The target is a bacterial protein annotated as dihydroorotate dehydrogenase, possibly just one domain of it, and the binder is a nanobody.

Target sequence: MSILLVGGDKLDNIKEKLTEKGFKNIEHVSGRKKSDKKIKIPEKTDLVLVFVDYVGHKLSQTIKEQSRKCDVRIAFSKRSWTCMEKTIQKCIEDIGNDKRSSI

Starting nanobody: QVQLQESGGGLVQAGGSLRLSCAASGNISSLPVIGWYRQAPGKEREFVAAIYRDGSTYYADSVKGRFTISRDNAKNTVYLQMNSLKPEDTAVYYCASIFAGYWGQGTQVTVSS

Computed backbone of the complex, before any changes:
Amino acid sequence: MSILLVGGDKLDNIKEKLTEKGFKNIEHVSGRKKSDKKIKIPEKTDLVLVFVDYVGHKLSQTIKEQSRKCDVRIAFSKRSWTCMEKTIQKCIEDIGNDKRSSI
Amino acid sequence: QVQLQESGGGLVQAGGSLRLSCAASGNISSLPVIGWYRQAPGKEREFVAAIYRDGSTYYADSVKGRFTISRDNAKNTVYLQMNSLKPEDTAVYYCASIFAGYWGQGTQVTVSS
Repeated sequence: MSILLVGGDKLDNIKEKLTEKGFKNIEHVSGRKKSDKKIKIPEKTDLVLVFVDYVGHKLSQTIKEQSRKCDVRIAFSKRSWTCMEKTIQKCIEDIGNDKRSSI
Repeated sequence: QVQLQESGGGLVQAGGSLRLSCAASGNISSLPVIGWYRQAPGKEREFVAAIYRDGSTYYADSVKGRFTISRDNAKNTVYLQMNSLKPEDTAVYYCASIFAGYWGQGTQVTVSS
């Protein structure tokens, strides 16, 4: 399962914690560079998580539009593990509930 | 590849208990999250409970305090202990490895009043 993190400078132990939750591919963009305005959601991304305390309104709108275009789930959270964990858990529950293909 | 097989479903009276089992064909500790979902006739499938590799557990509000998910890595099995069952709990229960996309065939739970 793949996640794109948007915002913040360093991820330190967040990558390890996400690996424990089952994310095999963890991509990160800080959103502070001008090239970050051209952010493209990697193919096969299952979740985009935007850190609301690090990302400006313009970048948030850009990512929202790309997530809608690519049909990728997007969520917003403060950059703290407590907030992230709750947000990620809800997304995971919803992924299992929203399965398109027949069982 | 991991195959999941549910067991332990059946008919039980309201207020009763059942324990569902989800046996994995592969090493269950390699699966980062195992969950239970349920689907009643004519309704959308809904989340019930999940257990992560790190031992953390999560429950739907409708089952909190009544259901307990647990894992026995030595037996390669995840359990769902269902207590204080209600007719509203009647459904087919599915074990899933959500990230890997593995689903069991389901086990029927029927709670009579």

The site spans a target helix running through Ile88 to Asn97, a helix end and loop at Glu20 to Lys24, and strand residues Met1 and Leu47. Numbering is sequential along each chain, not an antibody scheme. All structures here are computed, and every verdict on binding is a prediction drawn from them, not a measurement. Each round edits the parent, the best design so far.

## Round 1

What does Tyr52Ile do in the binder's CDR2 loop?

Prediction: The variant is expected to be a much weaker binder. Tyr52 lies against target Lys21, Gln89 and Ile92 and hydrogen-bonds to Gln89. Isoleucine lacks the ring and hydroxyl, and the variant cannot be placed reliably.

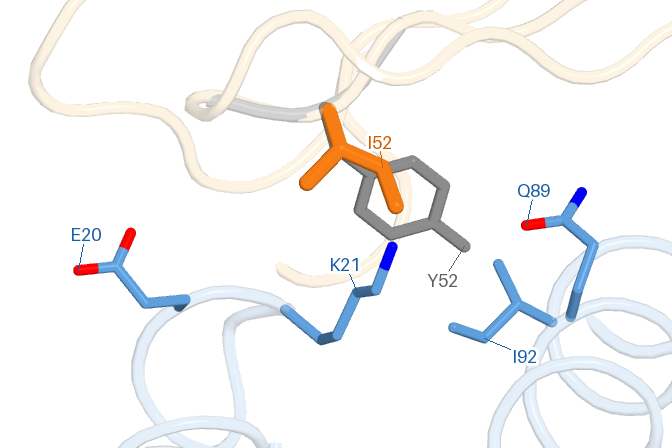
Tyr52Ile overlaid on the earlier pose, old side chain gray and new orange, with target Lys21, Gln89 and Ile92 in blue. Here and below, any dashes link polar atoms that lie close in one sampled model; the text follows the consensus of the predictions, so the two can differ.

## Round 2

How does Ser56Glu, also in CDR2, fare?

Prediction: The calculation disfavors it. Ser56 hydrogen-bonds to target Lys21. Glutamate could in principle pair with that lysine, but no dependable pose emerges.

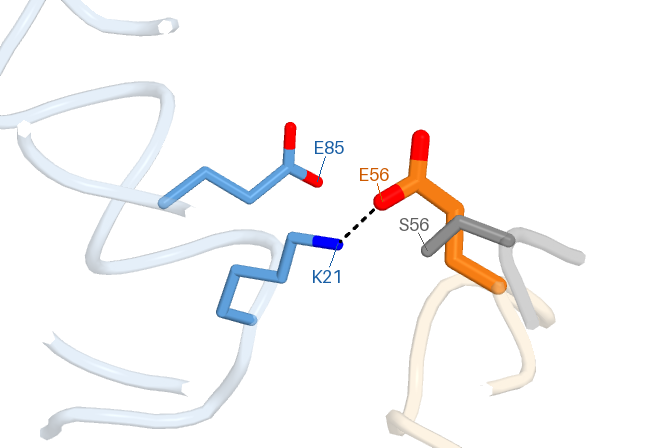
Ser56Glu with target Lys21 and Glu85.

## Round 3

What follows from Tyr58Asn/Ile98Met/Phe99Asp, across CDR2 and CDR3?

Prediction: Predicted binding is far weaker, and the pose is uncertain. In the parent, Tyr58 hydrogen-bonds to target Lys21 and Glu85, Ile98 meets target Ile92 and Ile95, and Phe99 touches target Met1 and Ile92. Aspartate seems ill suited to such greasy neighbors, though no edit is isolated.

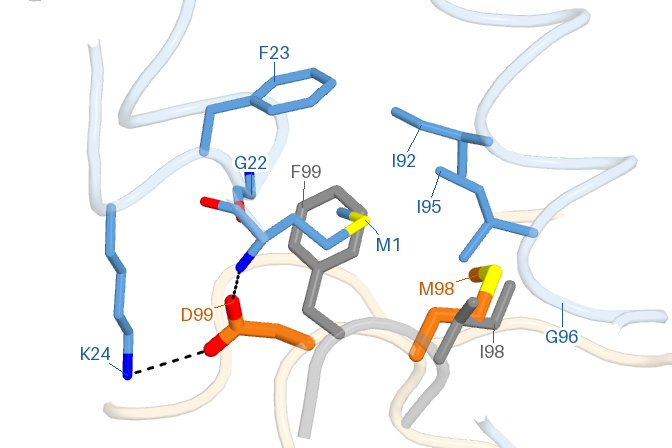
Phe99Asp and Ile98Met with target Met1, Ile92 and Ile95.

## Round 4

What about a positive charge, Ser56Arg?

Prediction: It is predicted to diminish binding, with no trustworthy pose. Since both charges fail here, the small serine may simply fit beside target Lys21 better than a long side chain.

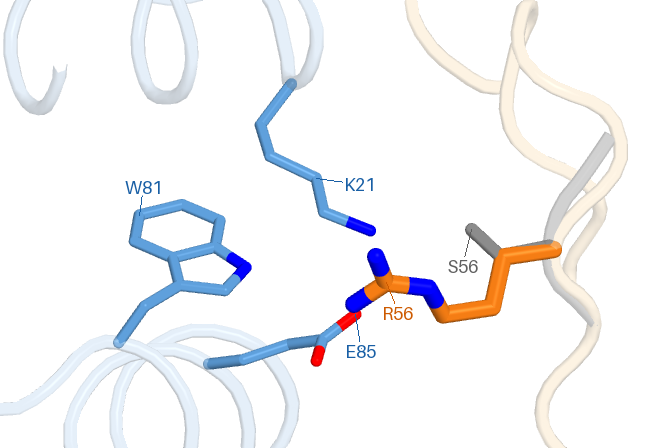
Ser56Arg overlaid on the earlier pose, with target Lys21, Trp81 and Glu85.

## Round 5

What does Ile98Val do in CDR3?

Prediction: It is predicted to boost binding and joins the parent. Valine keeps isoleucine's contacts with target Ile92 and Ile95. Binder Val33 now reaches that Ile92, and binder Tyr37 hydrogen-bonds to its backbone, although Tyr52 loses touch with it. The smaller side chain may let the helix settle differently.

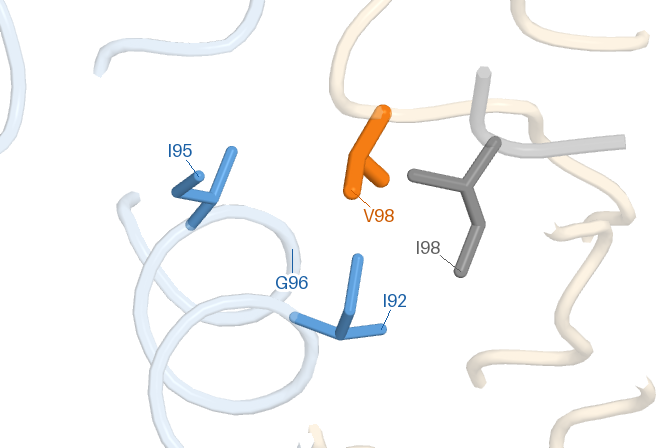
Ile98Val with target Ile92, Ile95 and Gly96.

## Round 6

How does Tyr52Asp/Tyr58Ser/Phe99Tyr compare?

Prediction: The calculation strongly disfavors it and finds no reliable pose. Tyr52 and Tyr58 both met target Gln89 and both lose their rings. Position 99 gains a hydroxyl among hydrophobic target residues, including Phe23, Leu47 and Ile95. Any of these changes could be costly.

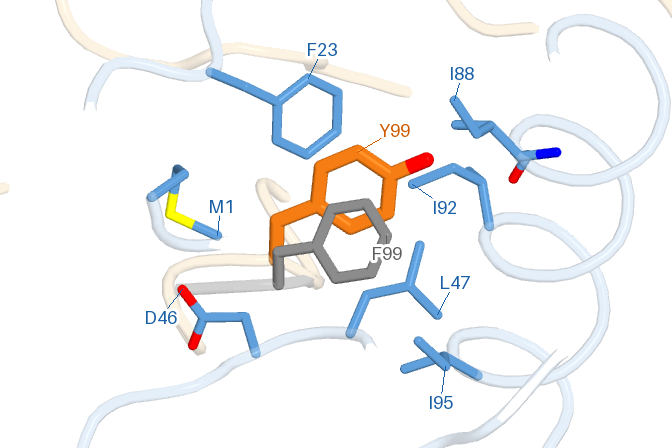
Phe99Tyr overlaid on the earlier pose, with target Met1, Phe23, Leu47 and Ile95.

## Round 7

What happens with Asp54Lys/Tyr58Asn in CDR2?

Prediction: A much weaker binder is expected, with its placement unresolved. Asp54 forms a salt bridge with target Lys21, which a lysine would probably repel. Tyr58's ring, which rested on target Glu85 and Gln89, goes too, so the blame cannot be assigned.

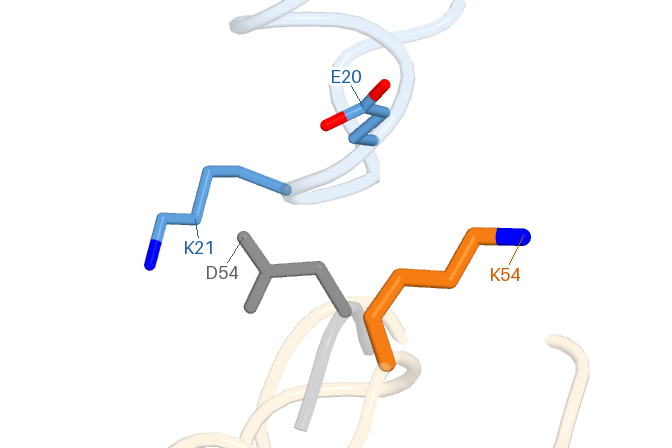
Asp54Lys with target Glu20 and Lys21.

## Round 8

How does Pro32Ala/Arg53Leu, in CDR1 and CDR2, turn out?

Prediction: Predicted binding is stronger, and both edits carry forward. Ala32 keeps proline's contacts with target Met1 and Gly22. Leu53 stays against target Gly22 and adds a backbone-to-backbone hydrogen bond with target Lys21. Removing a positive charge beside that lysine may help, but neither edit is tested alone.

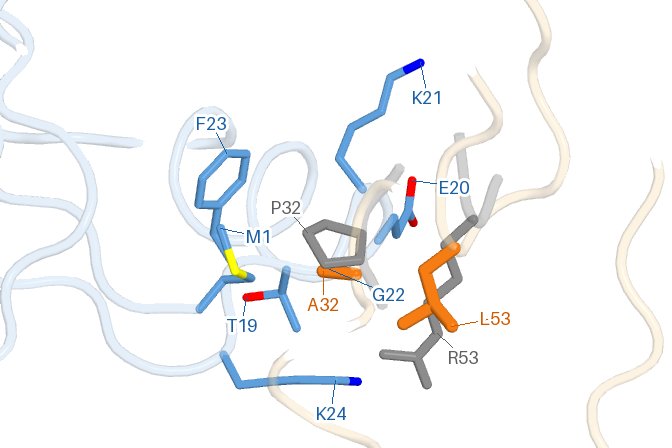
Pro32Ala and Arg53Leu with target Met1, Lys21 and Gly22.

## Round 9

What does Val33Ile do in CDR1?

Prediction: The calculation favors it, making it the new parent. Valine touched target Ile92, whereas the longer isoleucine meets target Met1 and Phe23, plausibly filling that hydrophobic patch better. Binder Tyr58 also shifts its hydrogen bond from target Glu85 to Glu93.

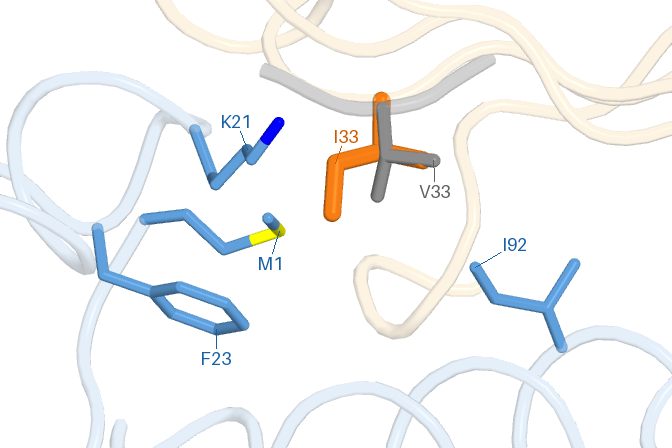
Val33Ile with target Met1, Phe23 and Ile92.

## Round 10

What comes of Ile28Thr/Ile34Val/Ala100Arg, in CDR1 and CDR3?

Prediction: The variant is expected to be a stronger binder, and all three edits stay. Positions 28 and 34 make no lasting target contact before or after. Ala100 only grazed target Asp46, while Arg100 forms a salt bridge with it and leans on target Met1. That is the visible change, but not necessarily the cause.

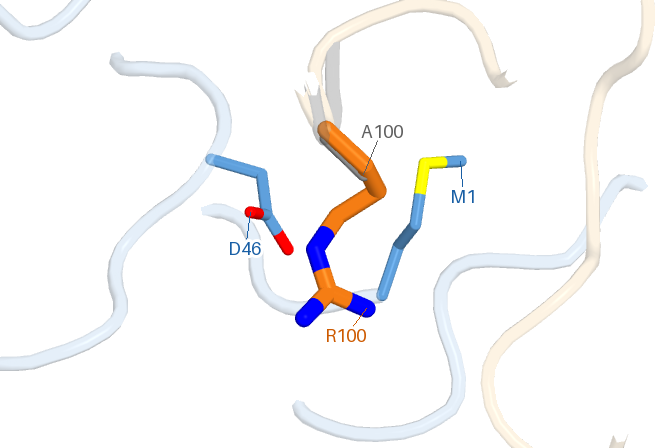
Ala100Arg with target Met1 and Asp46.

## Round 11

How does Asp54Glu/Phe99Gln fare?

Prediction: Predicted binding is weaker. Glu54 preserves the salt bridge with target Lys21. Phe99 occupied a pocket including target Met1, Phe23, Leu47, Ile88, Ile92 and Ile95, but Gln99 retains only Met1. The vacated pocket is the likelier cause.

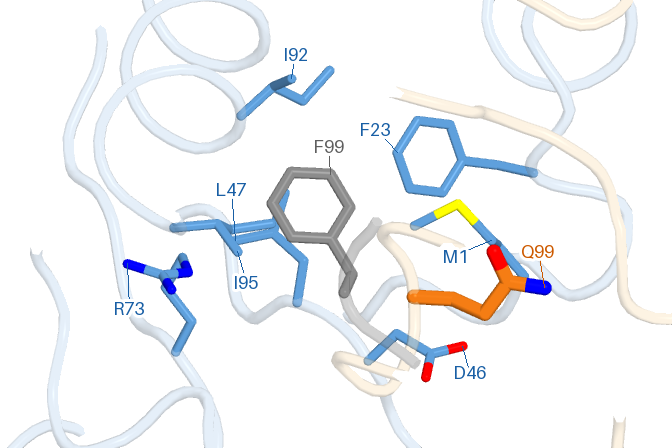
Phe99Gln with target Met1, Phe23, Leu47, Ile92 and Ile95.

## Round 12

What does Tyr52Asp do alone?

Prediction: It is predicted to diminish binding sharply. Aspartate gains a salt bridge with target Lys21 but gives up tyrosine's packing against that lysine and target Ile92. Binder Leu53 also loses its backbone hydrogen bond. The charge pair apparently cannot replace the ring.

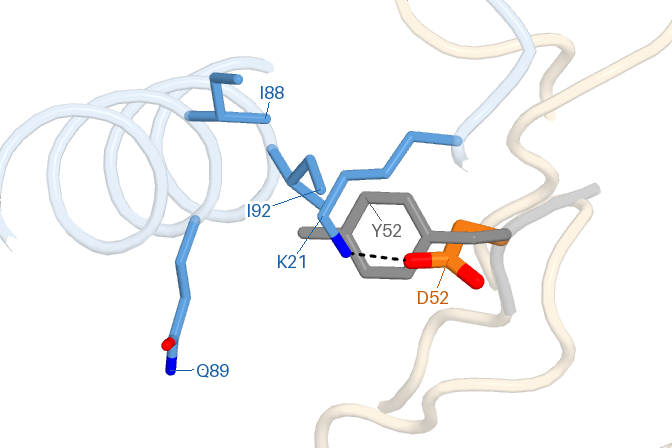
Tyr52Asp with target Lys21 and Ile92.

## Round 13

And the longer acid, Tyr52Glu?

Prediction: It too is strongly disfavored by the calculation. Glutamate still reaches target Lys21 and Ile92 and adds a salt bridge with the lysine. Yet binder Leu53 again loses its backbone bond, and binder Ile33 leaves target Phe23. With isoleucine also failing at 52, the aromatic shape seems to matter.

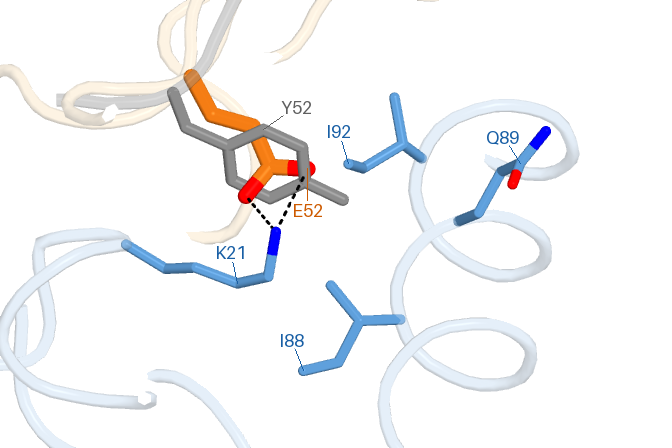
Tyr52Glu with target Lys21 and Ile92.

## Round 14

What does Leu53Ile change?

Prediction: Predicted binding is about the same, so the parent stands. Isoleucine rests on target Lys21 instead of Gly22, and the backbone hydrogen bonds from binder positions 53 and 54 disappear. The contacts do not explain why this costs so little.

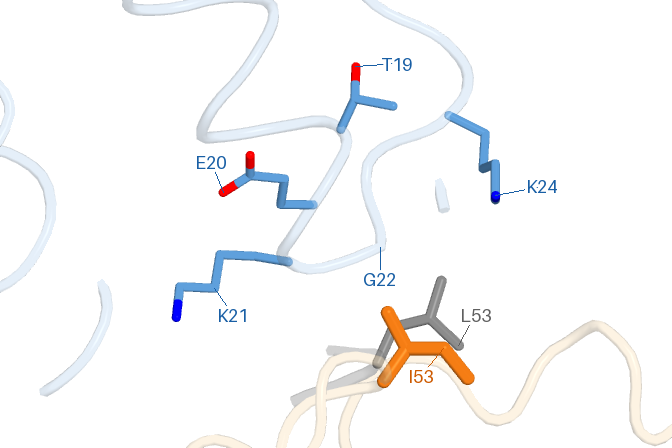
Leu53Ile with target Glu20, Lys21 and Gly22.

## Round 15

How does Arg100Thr compare?

Prediction: The calculation sees little difference, and Arg100 stays. Threonine only brushes target Met1 and Asp46. The salt bridge thus appears dispensable, which cautions against crediting it for round 10.

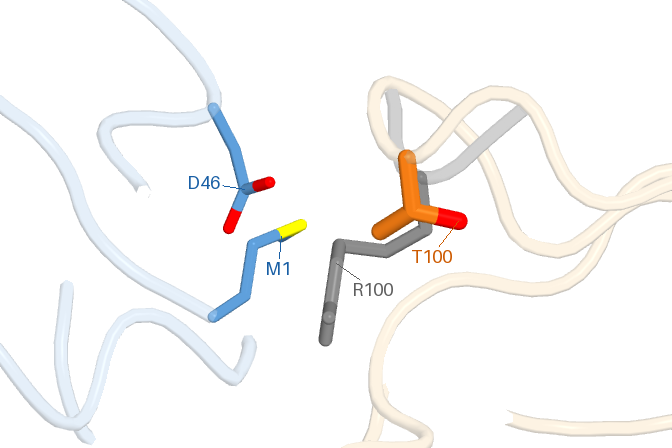
Arg100Thr with target Met1 and Asp46.

## Round 16

What results from Leu53Lys/Phe99Lys/Arg100His?

Prediction: The variant is expected to be a far weaker binder. Lys53 keeps leucine's contacts, while His100 loses the salt bridge to target Asp46. Lys99 abandons the hydrophobic pocket and only skims target Met1 and Asp46. Given rounds 11 and 15, position 99 is the main suspect.

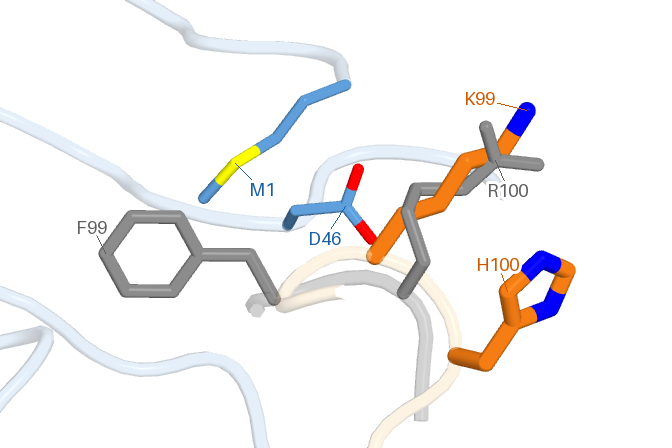
Phe99Lys and Arg100His, with the old binder overlaid on the new pose, near target Met1 and Asp46.

## Round 17

How does Tyr52Glu/Tyr58Leu/Arg100Tyr turn out?

Prediction: Predicted binding is much weaker. Glu52 pairs with target Lys21 but misses target Ile92. Leu58 still touches target Gln89 and Glu93, without tyrosine's hydrogen bond. Tyr100 trades the salt bridge for a hydrogen bond to the target's Met1 backbone. Tyr52Glu was very costly alone and could account for the result.

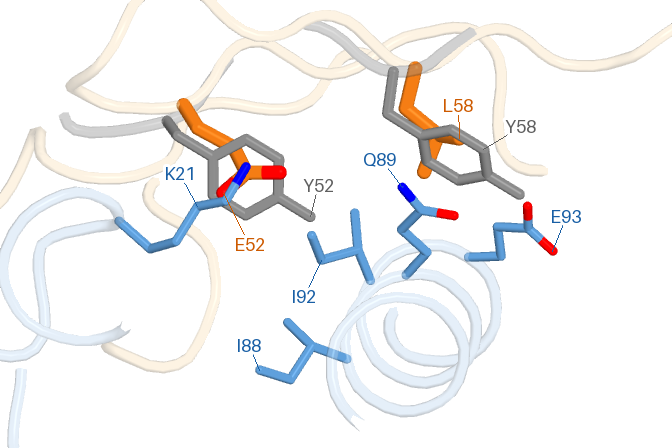
Tyr58Leu and Tyr52Glu with target Lys21, Gln89, Ile92 and Glu93.

## Round 18

What does Ala32Tyr/Leu53Glu do?

Prediction: The pair is predicted to diminish binding. Glu53 keeps leucine's contacts and adds a salt bridge with target Lys24. Tyr32 holds target Met1 but loses Gly22. The ring may be too bulky or the acid unhelpful, and this round cannot separate them.

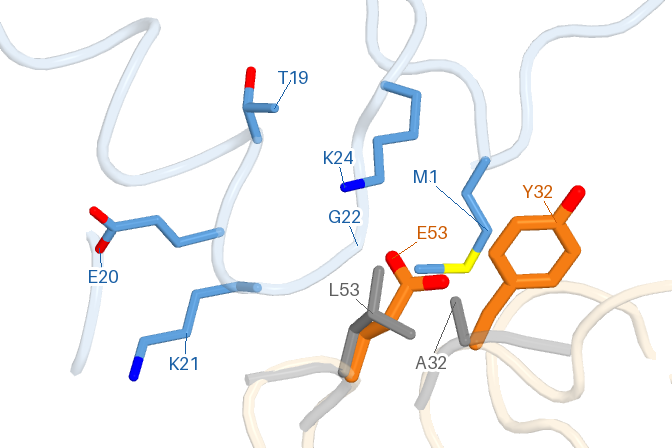
Leu53Glu and Ala32Tyr with target Met1, Gly22 and Lys24.

## What the target wants

The best design is the parent from round 10, carrying Ile28Thr/Pro32Ala/Val33Ile/Ile34Val/Arg53Leu/Ile98Val/Ala100Arg. It has a confidently modeled interface and is predicted to bind far more strongly than the start.

Final nanobody: QVQLQESGGGLVQAGGSLRLSCAASGNTSSLAIVGWYRQAPGKEREFVAAIYLDGSTYYADSVKGRFTISRDNAKNTVYLQMNSLKPEDTAVYYCASVFRGYWGQGTQVTVSS

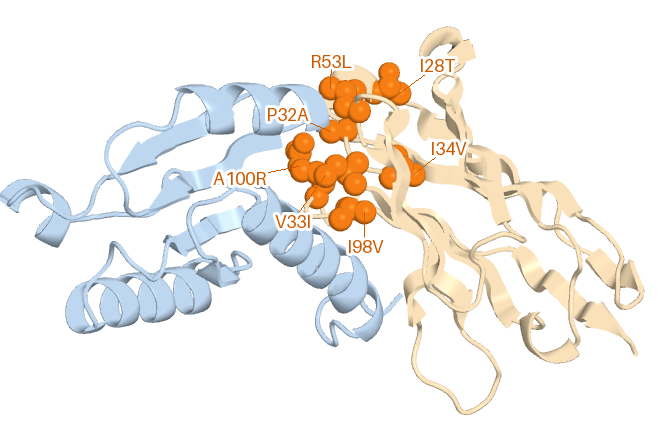
The final complex, target pale blue and binder pale orange, with side chains that differ from the start as orange spheres.

The predictions favor hydrophobic side chains on the target patch around Met1, Phe23 and Ile92: binder Phe99 in the pocket, with Ile33 and Val98 alongside. Around target Lys21, they favor aromatic Tyr52, small Ser56 and probably an acid at 54. Binder Tyr58 and framework residues Tyr37, Arg45, Phe47 and Trp103 line the target helix from Gln89 to Gly96, though none is tested alone. Binder position 53 accepts leucine or isoleucine, 100 accepts arginine or threonine, and 32 may be best kept small.

The predictions argue against long charged side chains at 56, polar or charged replacements for Phe99, and trading Tyr52's ring for a salt bridge. On this target, a close fit appears to count for more than extra charge pairs.